# Side-chain swaps in a minibinder against a neocarzinostatin family protein

Target, a neocarzinostatin family protein from Micromonosporaceae: MSLSRHFRRVLTAAVVMTATAVTTAAPAFAAAVIPLSWTASYAGAQAGGTATYTQDPFGITRTTTVKGVIKTGSGSGCFHAVIDAQGTSWTSPATCSGETAQSFLTTFQAVSIGRVPTVRLCSAAGTSACGTAVPLW

Starting design, a helical minibinder of 64 residues: HYSEAEIREKILNLIRILARSLGQKVDPEVDRNIHDWLEENYEKYSPEQRLTLARMGEAAEAAA

The predicted pose of the binder on its target:
Amino acid sequence: MSLSRHFRRVLTAAVVMTATAVTTAAPAFAAAVIPLSWTASYAGAQAGGTATYTQDPFGITRTTTVKGVIKTGSGSGCFHAVIDAQGTSWTSPATCSGETAQSFLTTFQAVSIGRVPTVRLCSAAGTSACGTAVPLW
Amino acid sequence: HYSEAEIREKILNLIRILARSLGQKVDPEVDRNIHDWLEENYEKYSPEQRLTLARMGEAAEAAA
């Protein structure tokens, strides 16, 4: 009688199933993305934070999470961050002079091809004016 | 069933439809960039993945 022969058959079947699962993986589509640090400024105010994205399994779209903080610094009035995601825009809550620095968080989807999504710091009043757009990828 | 040319075209259409749905105008320059992107990336897909993408393109066309 041999207990090890029964044990070997079970282990062999498990190893084959595990090896088959490994060979179906397509690593070209798994995106390990290092967070991008970004900074934006306008009229004495600053904003900064991170942007992190993941790709869909085919690498065609990116889901991007942007975290940031607005500090008015020497700026006067109210400021907000504006994200341009390929024709869709998102605007943060405003932070005004004398207020505690305000944080924001948003998530959006964009195609991997085409215009790179950007963030900019803008005046939240009157004629909306902005600093230089900063890439989020 | 599908030729390679048909598979590529269905994938291009998928990308065009996704770009439009996310707000990007697909003018000739963007369309050229889509073609170039697929040329660079097509070989990264397995044959099964290429067919999956082509079927997604057909479904996107039907929903559009």
């Amino acid at each position: 009688m041999s207990l090890s022969r029964h044990f070997r058959r079970v282990l062999t079947a498990a190893v084959v199933m595990t090896a088959t699962a490994v060979t179906t993986a397509a690593p070209a589509f798994a995106a390990a993305v290092i967070p991008l640090s970004w900074t934006a400024s306008y009229a004495g105010a600053q904003a900064g934070g991170t942007a992190t994205y993941t790709q869909d399994p085919f690498g065609i779209t990116r889901t991007t999470t942007v975290k940031g903080v607005i500090k008015t610094g020497s700026g006067s009035g109210c400021f907000h961050a504006v994200i341009d995601a390929q024709g869709t825009s998102w605007t943060s809550p405003a932070t005004c002079s004398g207020e505690t620095a305000q944080s924001f968080l948003t998530t959006f989807q964009a195609v991997s091809i085409g215009r790179v999504p950007t963030v900019r710091l803008c005046s939240a009043a009157g004629t909306s004016a902005c600093g230089t757009a900063v890439p989020l990828w | 069933h599908y030729s390679e040319a048909e598979i590529r075209e269905k994938i291009l259409n998928l990308i065009r439809i996704l770009a439009r749905s996310l707000g990007q105008k697909v003018d000739p320059e963007v369309d050229r960039n889509i073609h170039d992107w697929l040329e660079e990336n097509y070989e990264k897909y397995s044959p099964e993945q290429r067919l999956t993408l082509a079927r997604m393109g057909e479904a996107a066309e039907a929903a559009a």

The site combines hydrophobic side chains with exposed backbone. Binder Ile15, Ala19 and Leu22 in helix 1 rest on target Ile60, Val111 and Gln109–Ala110, respectively. In the following loop, binder Gln24 hydrogen-bonds to the backbone of target Gln86 and Arg115. Binder Trp37 lies against target Gly59, Ile60 and Ile113, while binder Lys44, Tyr45, Gln49 and Leu53 gather around target Phe29 and Phe58.

All structures here are computed, so every effect on binding is a prediction rather than a measurement. Each round modifies the running best, initially the starting design, and is compared with it.

## Round 1: L53I

Swapping binder Leu53 in helix 3 for isoleucine gives a predicted loss. Both side chains touch target Phe58, so the contact itself survives. Moving the branch closer to the backbone may fit the ring less well or suit the helix less.

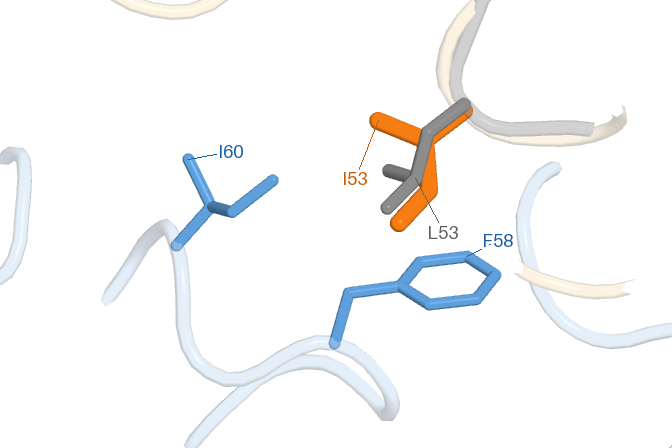
L53I beside target Phe58 and Ile60, with the old side chain gray, the new one orange and target residues blue. In every panel, a dashed line is a polar contact in that particular model; only those that persist from model to model count as bonds in the text.

## Round 2: Q49F

Phenylalanine in place of binder Gln49, also in helix 3, brings a large predicted loss. The glutamine lies against target Phe58, whereas the variant cannot be placed reliably on the target. An aromatic partner for Phe58 is chemically plausible, but a rigid ring may not fit where the flexible amide does.

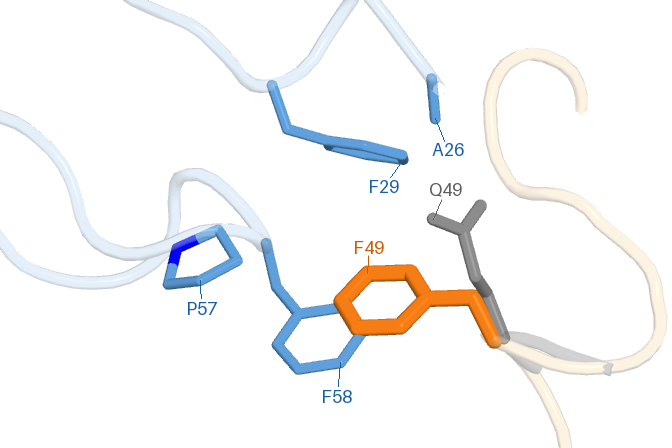
Q49F with target Ala26, Phe29, Pro57 and Phe58.

## Round 3: H35R

The H35R swap in helix 2 yields a predicted gain and enters the running best. Neither histidine nor arginine keeps a stable contact with the target. Elsewhere, binder Gln24 trades its bonds to the backbone of target Gln86 and Arg115 for a different hydrogen bond to Gln86, a bond to the Val111 backbone and contact with Ala110. The contacts do not explain how position 35 helps.

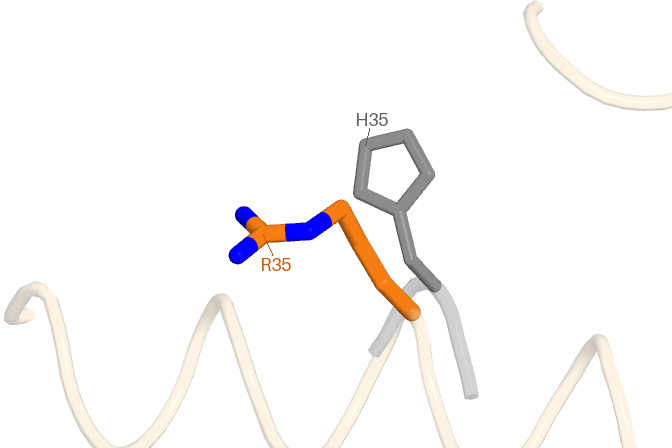
H35R, with no target residue near enough to draw.

## Round 4: Q24F and E48D

Together, Q24F in the loop and E48D in helix 3 produce a large predicted loss. Binder Gln24 hydrogen-bonds to target Gln86 and Val111, while binder Glu48 has no consistent partner. The variant has no dependable binding mode. Removing the amide is the likelier cause, although this round cannot separate the swaps.

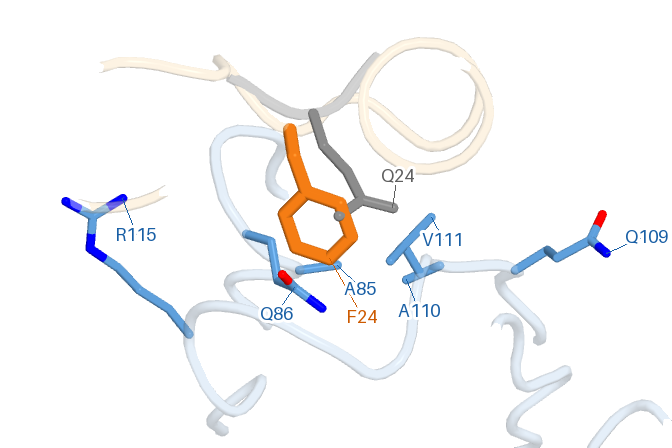
Q24F among target Gln86, Ala110, Val111 and Arg115.

## Round 5: G23E and Q24N

A large predicted loss follows the neighboring loop swaps G23E and Q24N. Binder Gly23 only grazes target Gly87 and Thr88, next to the bonds made by binder Gln24, and the variant's placement is uncertain. Asparagine may be too short to keep those bonds, or the turn may need glycine's backbone freedom.

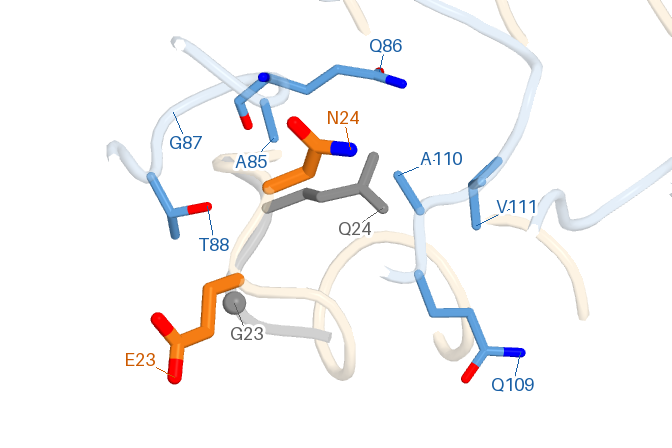
G23E and Q24N near target Gln86, Gly87, Thr88 and Val111.

## Round 6: Q24E

Changing binder Gln24 to glutamate results in a predicted loss. The binder shifts, and residue 24 leaves target Ala110 and Val111, bonds to the backbone of Gln86 and Arg115, and forms a salt bridge with Arg115. Binder Lys25 gains a backbone hydrogen bond to that arginine, but binder Glu29 loses its salt bridge to it. The new charge pair may therefore merely replace an old one, at the cost of partly burying a carboxylate.

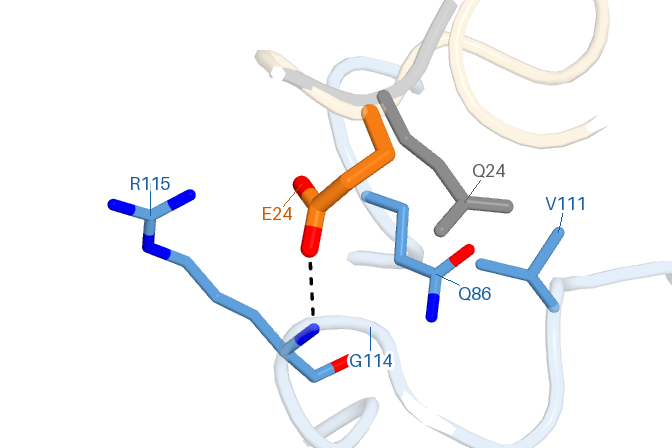
Q24E with target Gln86, Val111, Gly114 and Arg115.

## Round 7: Q24F

On its own, Q24F causes a large predicted loss. No reliable complex emerges, so this swap is damaging even without E48D. A phenyl ring cannot reproduce the amide's hydrogen bonding near target Gln86 and Val111, and it may also crowd them.

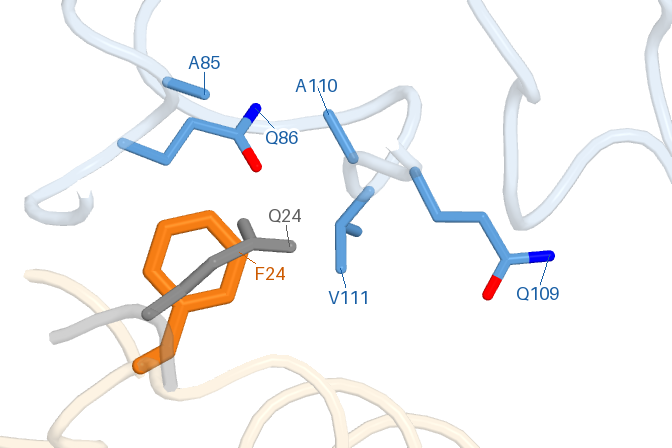
Q24F beside target Ala85, Gln86, Gln109, Ala110 and Val111.

## Round 8: I15M

Methionine at binder position 15 in helix 1 leads to a large predicted loss. The original isoleucine sits against target Ile60, while the variant finds no well-defined position. Both residues are hydrophobic, which suggests that isoleucine's compact, less flexible shape matters here.

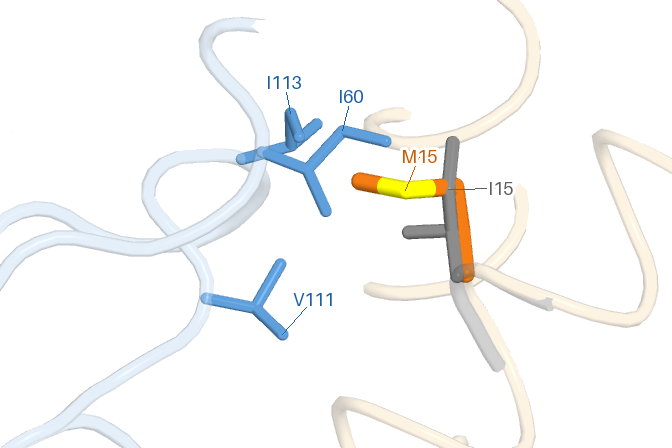
I15M with target Ile60, Val111 and Ile113.

## Round 9: W37Y and Y45V

Combining W37Y in helix 2 with Y45V in the next loop gives a large predicted loss. In the running best, binder Trp37 touches target Phe29 and Ile113, and binder Tyr45 both leans on target Phe58 and bonds to its backbone. The variant's contacts cannot be assigned with confidence. Valine lacks tyrosine's reach and hydroxyl, but either swap could be responsible.

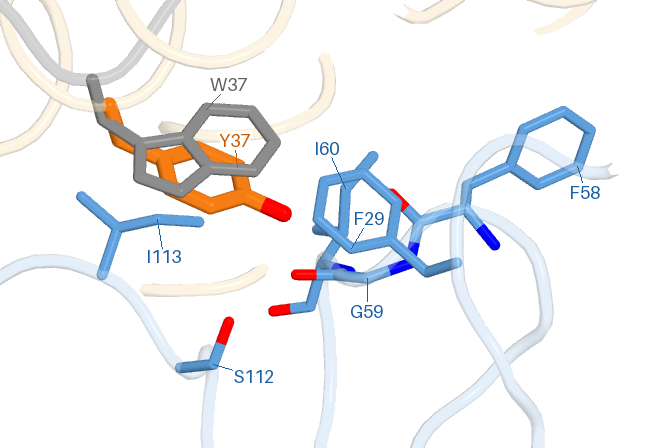
W37Y near target Phe29, Phe58, Ile60 and Ile113.

## Round 10: L53Y

The outcome of L53Y in helix 3 is a large predicted loss. Binder Leu53 contacts target Phe58, and with tyrosine the binder has no trustworthy placement. The bulkier ring and its polar hydroxyl may be hard to accommodate at this hydrophobic spot.

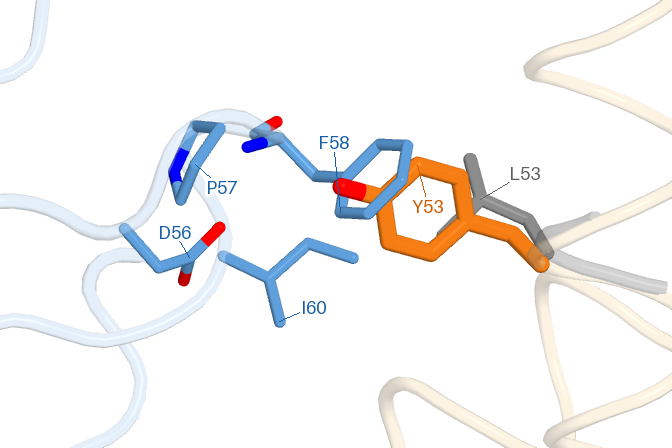
L53Y with target Asp56, Pro57, Phe58 and Ile60.

## Round 11: I34V

Shortening binder Ile34 in helix 2 to valine produces a predicted loss. Isoleucine presses against target Ile113, whereas valine hardly reaches it, and the binder shifts. The extra carbon appears to be needed for close hydrophobic packing.

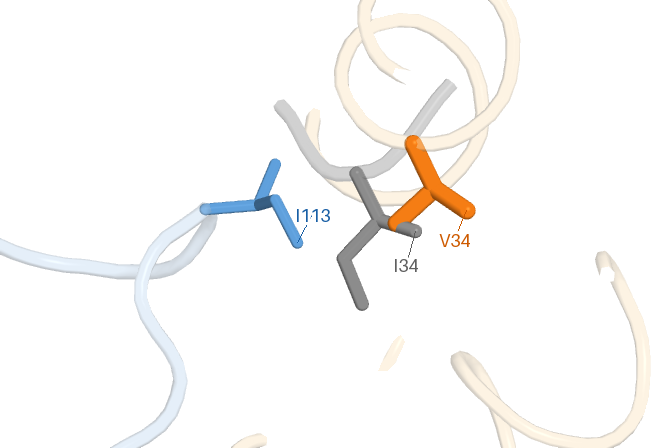
I34V beside target Ile113.

## Round 12: W37F

Phenylalanine in place of binder Trp37 brings a predicted gain, and W37F joins H35R in the running best. The smaller ring keeps target Ile113 but exchanges Phe29 for Gly59 and Ile60 as the binder moves. Binder Gln24 also rearranges, giving up its Ala110 contact and Val111 bond on the target to touch Gly114 and bond to the backbone of Gln86 and Ile113. Phenylalanine may sit more snugly between the target's isoleucines.

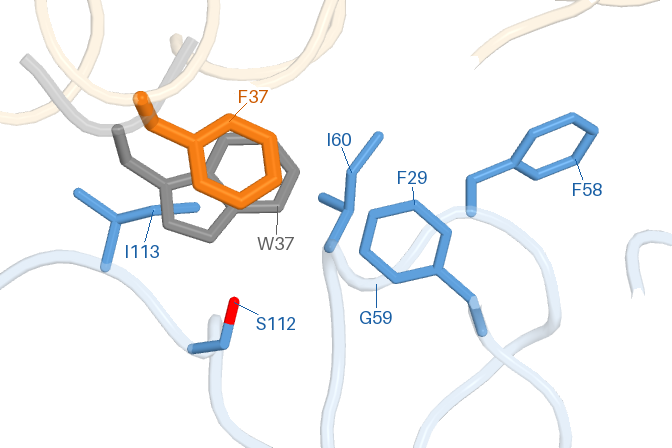
W37F among target Phe29, Gly59, Ile60 and Ile113.

## Round 13: R35E

Reversing the charge at binder position 35 with R35E gives a predicted loss. Neither residue engages the target steadily, so direct contacts offer no explanation. Arginine outperforms both histidine and glutamate, which could reflect longer-range electrostatics or interactions within the binder.

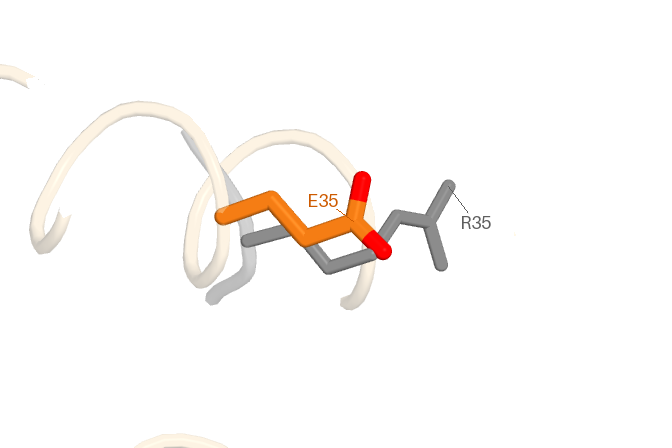
R35E, with no target residue within drawing range.

## Round 14: P28E

A large predicted loss accompanies P28E at the start of helix 2. Neither side chain has a lasting target contact, leaving the result unexplained at the interface. Proline may help set the shape of the preceding loop, which carries binder Gln24.

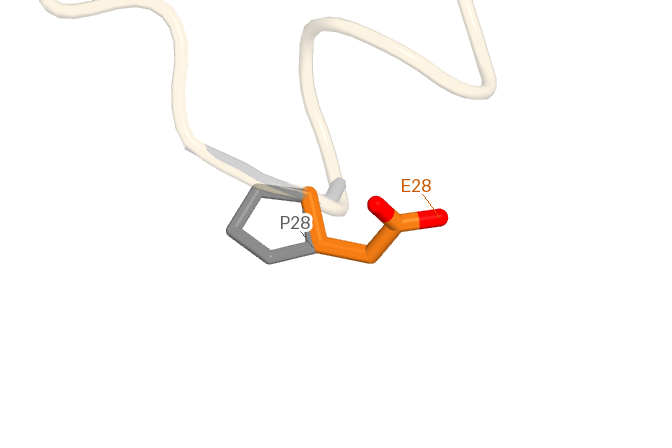
P28E, with no target residue close enough to show.

## Round 15: I15F

Enlarging binder Ile15 to phenylalanine results in a predicted loss. The ring keeps target Ile60 and reaches Ile113, and the displaced binder gains other contacts, including a salt bridge from its Glu29 to target Arg115. However, binder Ala19 leaves target Val111, binder Leu22 trades target Ala110 for Val111, and binder Gln24 loses its backbone pairing with target Gln86. The new contacts apparently do not make up for those disturbed.

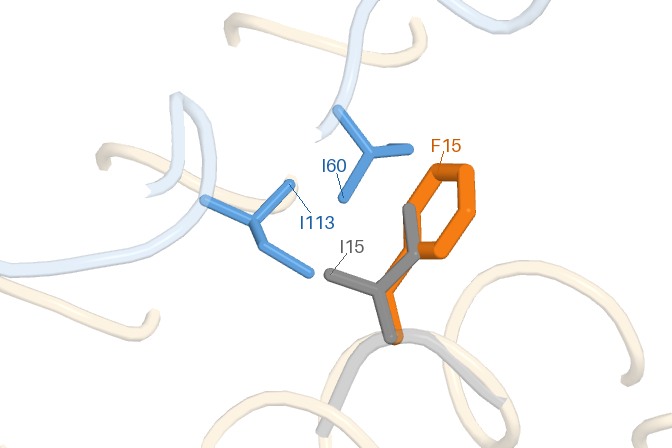
I15F with target Ile60 and Ile113.

## Round 16: Q49S and L53F

The paired helix 3 swaps Q49S and L53F cause a large predicted loss. Both original binder residues lie against target Phe58, and the variant does not settle into a convincing complex. Serine may be too short or phenylalanine too bulky, but their effects are not separated.

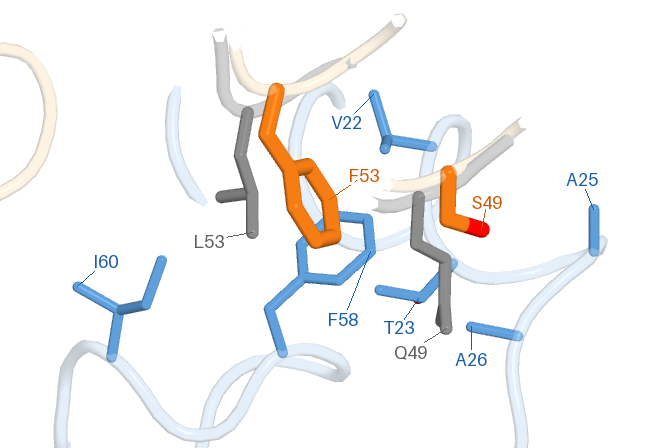
Q49S and L53F near target Ala25, Ala26, Phe58 and Ile60.

## Round 17: Q24V

Valine at binder position 24 leads to a large predicted loss. Glutamine bonds to the backbone of target Gln86, Ile113 and Arg115, whereas valine only touches Gln86. As the binder shifts, its Ala19 leaves target Val111 and its Asp27 loses a salt bridge to target Arg115. A short, nonpolar side chain seems unable to anchor this loop.

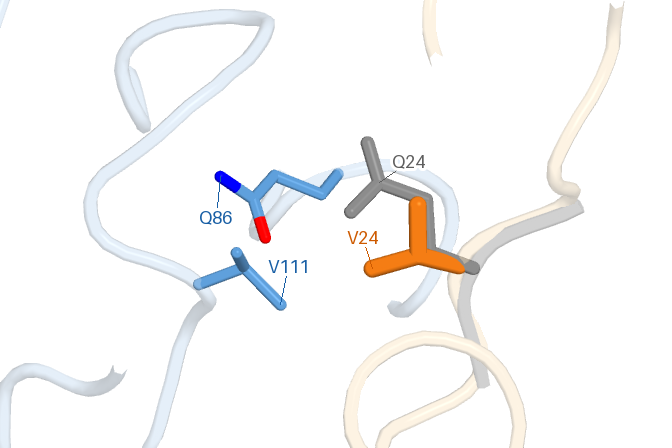
Q24V beside target Gln86 and Val111.

## Round 18: L18I and V30I

Together, L18I in helix 1 and V30I in helix 2 yield a predicted gain, and both are kept. Binder Leu18 only brushes target Ile60 and Val111, whereas Ile18 sits against Ile60. Likewise, binder Val30 skims target Arg115, while the longer Ile30 rests on Gly114 and Arg115.

Nearby, binder Glu29 gains a salt bridge to target Arg115. Binder Asn33 takes over bonding to the target Ile113 backbone from binder Gln24, which now touches target Val111. Closer packing plausibly explains the result, though neither swap can be credited alone.

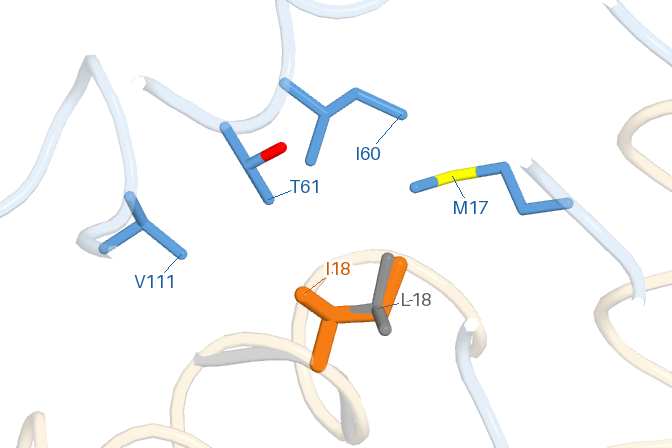
L18I with target Met17, Ile60, Thr61 and Val111.

## The design with L18I, V30I, H35R and W37F

The overall best design carries these four swaps. It shows a large predicted gain over the start, and its interface is modeled with confidence.

Final sequence: HYSEAEIREKILNLIRIIARSLGQKVDPEIDRNIRDFLEENYEKYSPEQRLTLARMGEAAEAAA

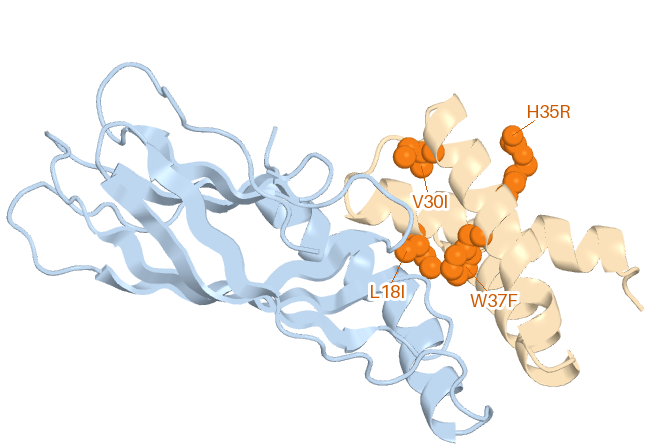
The final complex, with the target pale blue, the binder pale orange and the changed side chains as orange spheres.

## What the target wants from a binder

The predictions favor closely fitted hydrophobic side chains around target Ile60 and Ile113: isoleucine at binder positions 15 and 34, and phenylalanine at 37. Isoleucines at 18 and 30, favored as a pair, add packing on target Ile60, Gly114 and Arg115. Binder Ala19 and Leu22 cover the target strand from Gln109 to Val111.

At binder position 24, they favor glutamine, whose long, neutral side chain can hydrogen-bond to exposed target backbone. Binder Asn33 adds another such bond, and binder Asp27 and Glu29 pair with target Arg115, although these positions are not varied. Around target Phe58, the preferred binder residues remain Tyr45, with its ring and hydroxyl, the flexible Gln49 and the aliphatic Leu53. Away from the contacts, binder Pro28 and Arg35 are favored for uncertain reasons.

The predictions argue against aromatic rings at binder positions 15, 24, 49 and 53, against glutamate at 24, 28 or 35, and against valine at 24 or 34. Even the conservative swaps I15M and L53I are disfavored, so this site appears to select hydrophobic side chains by shape as well as size.